Nanobody mutations against an Enterococcus DUF960 domain-containing protein

The target was a DUF960 domain-containing protein from Enterococcus, modelled with this sequence: MFQNKGQRYVTKGVMDSLPVELQALCWNLIDQNSQKQLPLDYLQIFEFSTEKGNQKLVHRQEEPEERKEYLISPKLRLKSVSQKIWVIDSGEYQTMLLPEEY

The starting nanobody, numbered sequentially along its chain, was: QVQLQESGGGLVQPGSSLRLSCAASGFTFSRSYMHWVRQAPGKGPEWVSIINPAGNYTNYATSVKGRFSISRDNPSKTLYLQMNSLRPEDSAVYYCARLLFRPKGNYIWIDFAYRGQGTQVTVSS

Predicted starting complex, target first:
């Protein structure tokens, strides 16, 4: 999964709720795992949360089960967000969306 | 050492096209996310477009979608913005910018570093 160089799409819901820098980070984390030839589930889950002024991100997948947690330190004054984001590989294209948009 | 130089701006009539270029040096261009942002007088910066290193992820602000096209040429370290059907509200200084992710253990630093001097686009009848 995520090996095809097809187009990548982002829904309006994601555009309205997640800064483009954090969107790009999600894509970058998928691409780093793909370059390491790790087995990737078709569904990549990103859970943004705020803890005491820190931006936290959990990146996980169900099959094979994997979970990584990050603290994000943006250089500029990015607004911290609490948001769940899905990225789905549909084969010929990939979509970043909110779970409620599935 | 990071340098970005925008060019291709000008004074044009509504409906015209322009192609902006951004020459990059001092970093690994082919591994960097690149942005276009613009700033009109008296306004804050407005994000315009983004492209990933491979070129298979692009996105646009709603105000320019369908009219603008971002592209890159990694061998020549050049970023482009094709602007079609220009409107007076597109008048601004246009900047290219690099986005960099710096992972260190469980921390990720997002470095929204460096833009050039900008290139002026003026759309006026």
């Amino acid at each position: 999964m995520f090996q095809n160089k097809g187009q990548r799409y982002v829904t309006k819901g994601v555009m309205d709720s997640l800064p483009v820098e954090l969107q790009a980070l999600c894509w970058n984390l998928i691409d780093q795992n793909s370059q390491k030839q790790l087995p990737l589930d078709y569904l990549q889950i990103f859970e943004f949360s705020t803890e005491k002024g820190n931006q936290k991100l959990v990146h996980r997948q169900e099959e094979p089960e994997e979970r990584k947690e990050y603290l994000i330190s943006p250089k500029l004054r990015l607004k911290s967000v609490s948001q769940k984001i899905w990225v789905i590989d549909s084969g010929e294209y990939q979509t970043m969306l909110l779970p409620e948009e599935y | 050492q990071v340098q970005l130089q925008e060019s291709g701006g000008g004074l044009v009539q509504p409906g015209s096209s322009l192609r902006l270029s951004c020459a990059a040096s001092g970093f690994t261009f082919s591994r960097s996310y690149m942005h276009w942002v613009r700033q009109a007088p008296g306004k804050g910066p407005e994000w315009v477009s983004i492209i990933n290193p491979a070129g298979n992820y692009t996105n646009y602000a709603t105000s320019v979608k369908g009219r603008f096209s971002i592209s890159r040429d990694n061998p020549s370290k050049t970023l482009y913005l094709q602007m079609n059907s220009l409107r007076p509200e597109d008048s601004a200084v246009y900047y290219c910018a690099r986005l960099l992710f710096r992972p260190k253990g469980n921390y990720i630093w997002i470095d929204f570093a460096y833009r050039g001097q900008g290139t002026q686009v003026t759309v006026s009848s």

All structures and effects on binding described here were predicted by computation, and none was measured.

The first variant changed L to V at position 99 in the nanobody's CDR3, where leucine grazed the target's E21 and A24. It ranked lower than the starting design, which remained the reference. The complex could not be modelled with confidence, so its contacts offered no explanation.

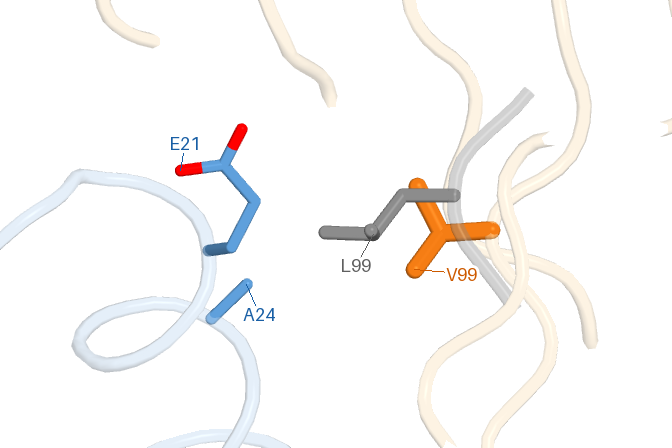
L to V at position 99, with the old side chain in gray, the new one in orange, and target residues E21 and A24 in blue. Throughout, dashed lines are the polar contacts of just the one model drawn; the description keeps to bonds found in a majority of the models.

Also in CDR3, I to K at position 110 replaced a side chain that rested against the target's I72. Predicted binding was greatly reduced. No reliable pose emerged, but placing a charge against a hydrophobic neighbour may have been costly.

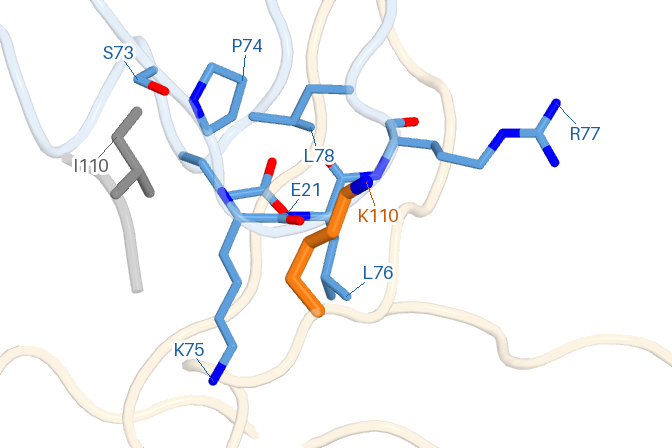
I to K at position 110, overlaid on the reference pose near target residues E21 and S73 to L78.

I to L at position 110 altered the same contact with the target's I72. Predicted binding was essentially unchanged, and isoleucine stayed. Leucine brushed I72 and nearby target residues, including L22, L25 and L78, suggesting that hydrophobic character mattered more here than exact shape.

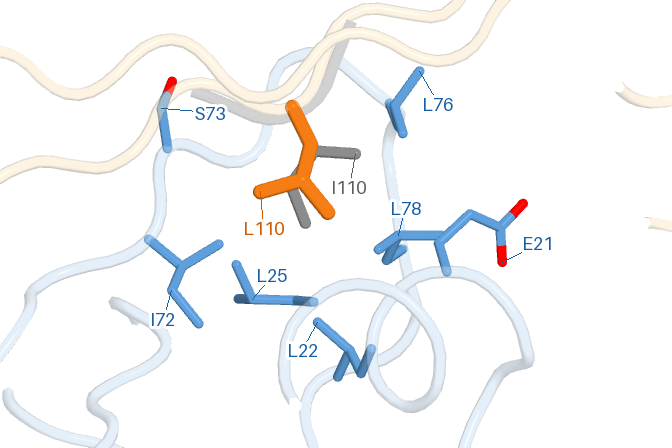
I to L at position 110, with target residues including L22, L25, I72 and L78.

F to Y at position 101 added a hydroxyl to a CDR3 ring that lay against the target's helical residues A24, L25 and N28. The variant ranked about level with the reference and was not kept. In a shifted pose, tyrosine hydrogen-bonded to the target's N28 and Q32, while binder N56 lost its bonds to target G6 and R8. The gains and losses may have cancelled.

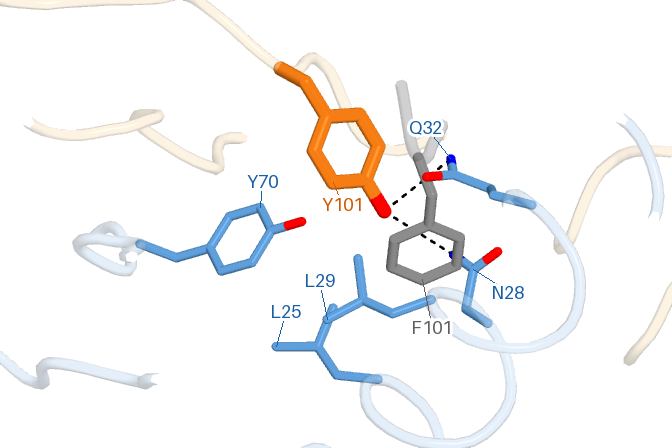
F to Y at position 101, with target residues L25, N28, L29, Q32 and Y70.

In CDR1, Y to H at position 33 replaced a ring touching the target's A24. Predicted binding stayed much the same, so tyrosine was retained. Histidine hydrogen-bonded to the target's N28 and contacted D31, but the pose moved and binder N56 again lost its bonds to G6 and R8, probably a similar trade.

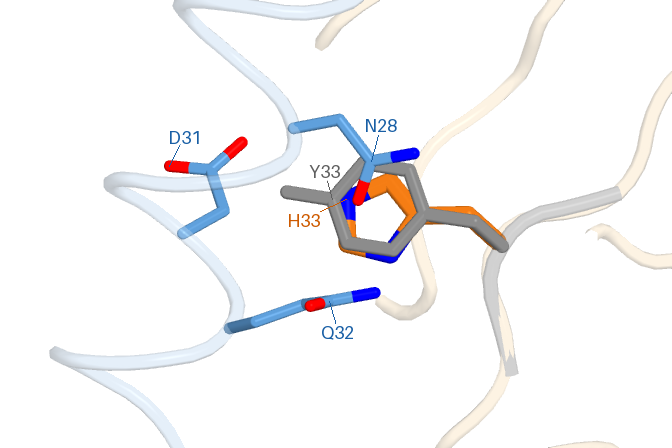
Y to H at position 33, with target residues N28, D31 and Q32.

W to Y at position 109 put a smaller aromatic residue where CDR3 leaned on the target's S73. This variant was predicted to bind better and became the reference. Tyrosine touched the same serine, so the contacts did not explain the gain.

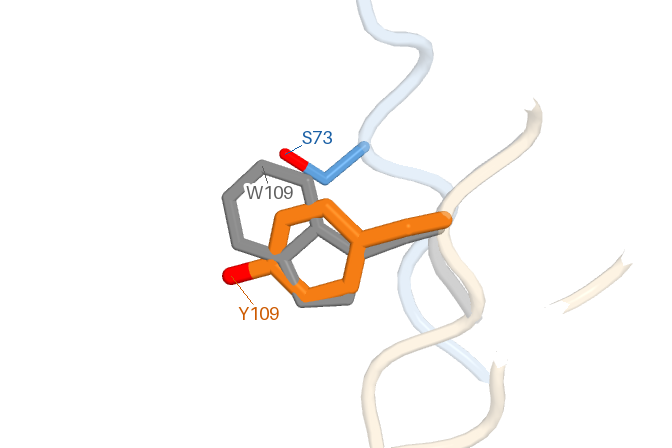
W to Y at position 109, with target residue S73.

In CDR2, T to Y at position 58 enlarged a residue that only just reached Q7 in a target loop. Predicted binding improved, and the mutation was carried forward. Tyrosine lay against Q7 and hydrogen-bonded to it, suggesting that its length closed a gap left by threonine.

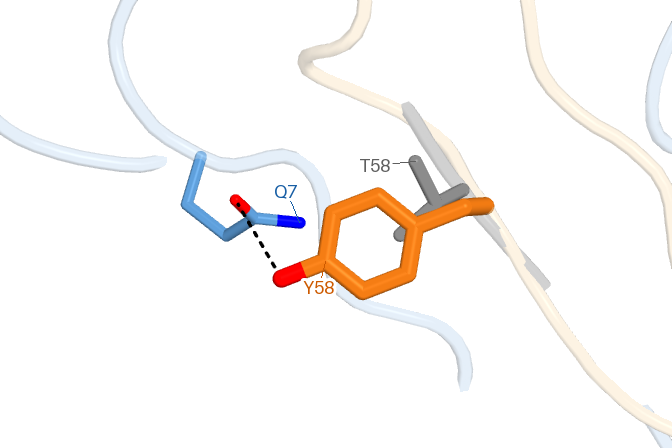
T to Y at position 58, with target residue Q7.

Next door, Y to I at position 57 removed a ring that contacted the target's R8, V10, A24 and W27 and hydrogen-bonded to Q23. The variant ranked far lower and was dropped. Isoleucine reached the target's V10 and M15 instead, and binder N56 lost its backbone bonds to Q7 and R8. The tyrosine probably both bridged the target's strand and helix and steadied the adjacent CDR2 backbone.

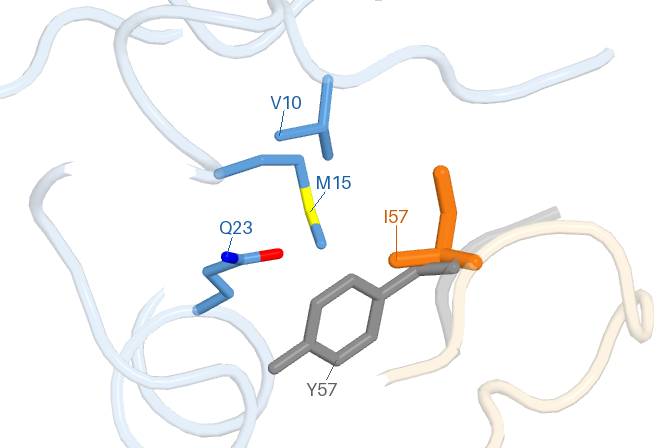
Y to I at position 57, with target residues V10, M15 and Q23.

N to E at position 52 put a negative charge on a CDR2 residue that lightly touched the target's R8. The variant was predicted to bind much worse, and the reference stood. Glutamate formed a salt bridge with R8 but also sat near the target's acidic D31, while binder Y57 and Y58 lost packing against A24 and Q7, respectively. Repulsion and disturbed packing likely outweighed the salt bridge.

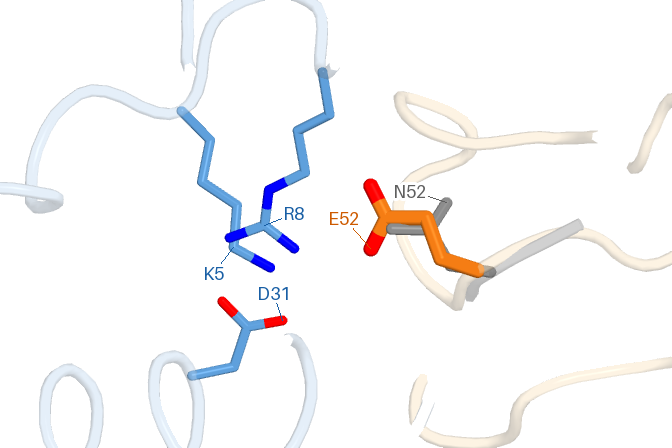
N to E at position 52, with target residues K5, R8 and D31.

I to S at position 108 changed a CDR3 residue whose side chain nestled against the target's L25 and Y70 and whose backbone paired with L71 and S73. Predicted binding fell sharply, and isoleucine was retained. Serine still touched Y70 but lost L25, and its backbone paired with the target's E69 and L71 in a shifted pose. The hydrophobic side chain may have held the loop in register along the target's strand.

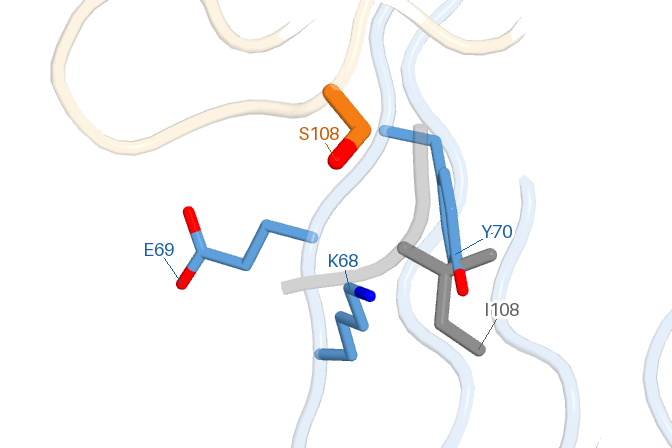
I to S at position 108, with target residues K68, E69 and Y70.

Y to K at position 109 exchanged the ring beside the target's S73 for a flexible, charged chain. The variant ranked lower, so tyrosine stayed. Lysine also touched S73, leaving the cause unclear from the contacts.

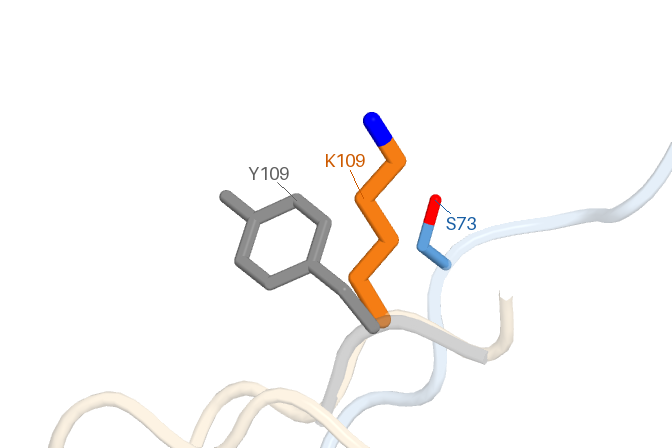
Y to K at position 109, with target residue S73.

P to I at position 103 replaced a CDR3 proline with no consistent target contact. The variant ranked higher and became the reference. Isoleucine made glancing contact with the target's L29, Q32 and Y70, and binder I50 settled against target V20. Added hydrophobic surface or release of proline's backbone constraint could have contributed.

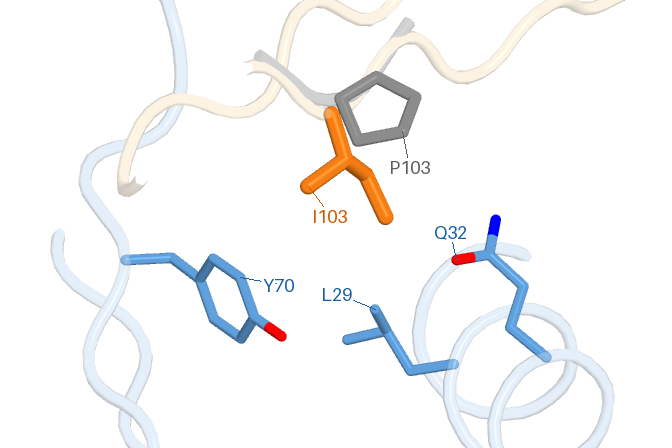
P to I at position 103, with target residues L29, Q32 and Y70.

Y to V at position 57 put a short, branched residue in place of the tyrosine that met the target's R8, V10, Q23, A24 and W27. Predicted binding was greatly reduced, and the mutation was discarded. Valine kept only the R8 contact, and binder N56 lost its hydrogen bonds to target G6, Q7 and R8. Like isoleucine, valine apparently lacked the reach and the hydroxyl to serve this site.

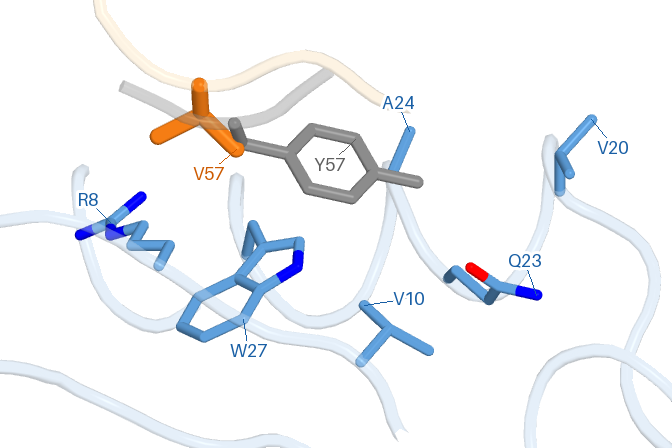
Y to V at position 57, with target residues including R8, V10, Q23, A24 and W27.

I to M at position 50 lengthened a CDR2 side chain resting on the target's V20. The variant ranked far below the reference and was not kept. Methionine only skimmed the target's A24. Although binder Y57 gained a hydrogen bond to target W27, it lost A24, and binder N56 lost its bond to Q7. The longer chain may have unsettled the fit of CDR2.

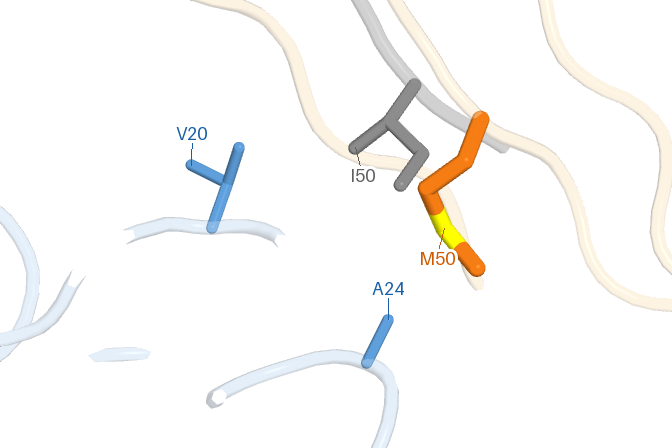
I to M at position 50, with target residues V20 and A24.

D to G at position 111 removed an acidic CDR3 side chain with no persistent target contact. Predicted binding was about the same, and the reference was unchanged. Glycine made no lasting contact either, consistent with a position that contributed little to the interface.

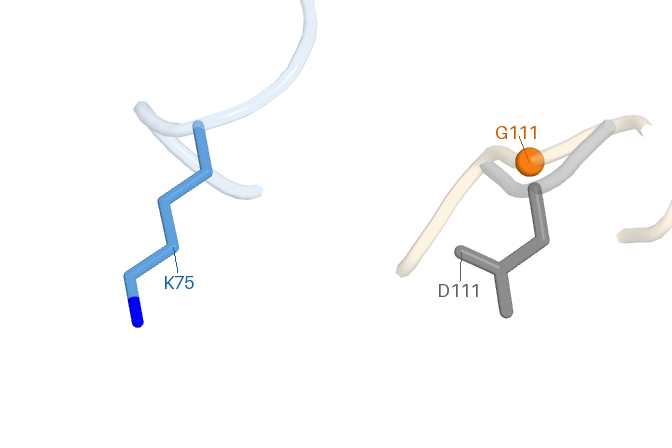
D to G at position 111, with target residue K75.

D to T at position 111 replaced that same unengaged aspartate with a neutral, polar residue. The variant ranked about level and was not adopted. Threonine grazed the target's L76, while binder F112 gained contact with target E21 and binder I50 lost V20, apparently to little net effect.

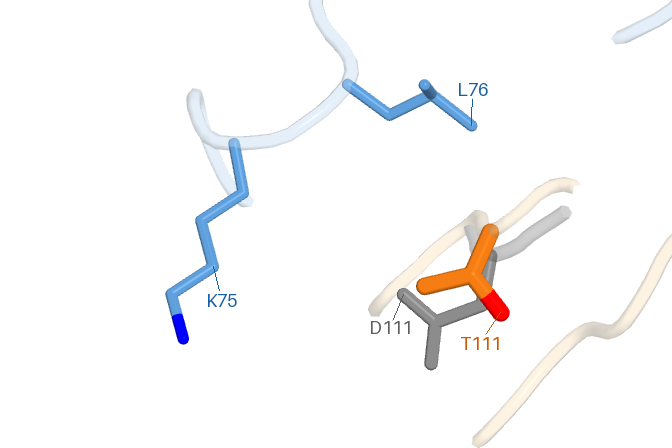
D to T at position 111, with target residues K75 and L76.

The best design combined T to Y at position 58, P to I at position 103 and W to Y at position 109. It was predicted to bind far better than the start, with a confidently modelled interface. Its sequence was: QVQLQESGGGLVQPGSSLRLSCAASGFTFSRSYMHWVRQAPGKGPEWVSIINPAGNYYNYATSVKGRFSISRDNPSKTLYLQMNSLRPEDSAVYYCARLLFRIKGNYIYIDFAYRGQGTQVTVSS

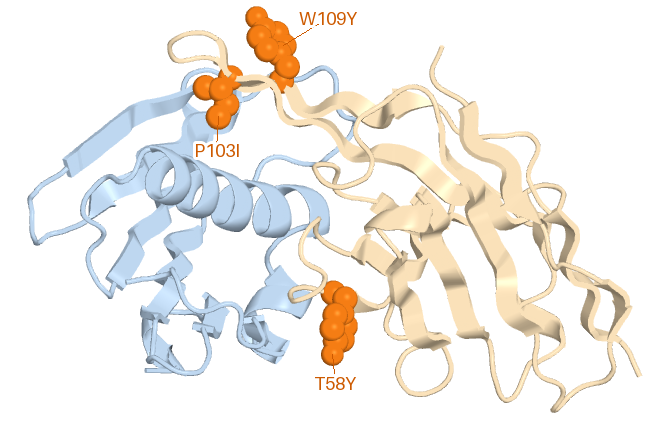
The final complex, with the target in pale blue, the binder in pale orange and the side chains that differ from the start as orange spheres.

Overall, the predictions favored a binder that held this target through both CDR2 and CDR3. In CDR2, they favored tyrosine at 57 to span the target's R8, V10, A24 and W27 and bond to Q23, tyrosine at 58 to reach Q7, and isoleucine at 50 against V20. Binder N56 bonded to the target's G6 to R8 stretch, though it was never mutated itself. In CDR3, they favored isoleucine at 108, with its backbone paired to the target's L71 and S73, and a hydrophobic residue such as isoleucine or leucine at 110 beside I72. Tyrosine was the best residue tried at 109, and isoleucine outranked proline at 103.

The predictions tolerated similar aromatic residues at binder positions 33 and 101, and loss of the charge at 111. They disfavored aliphatic replacements at 57, serine at 108, methionine at 50, valine at 99, lysine at 109 or 110, and glutamate at 52 near the target's D31. A new hydrogen bond or salt bridge did not improve predicted binding in any variant that also gave up existing CDR2 contacts.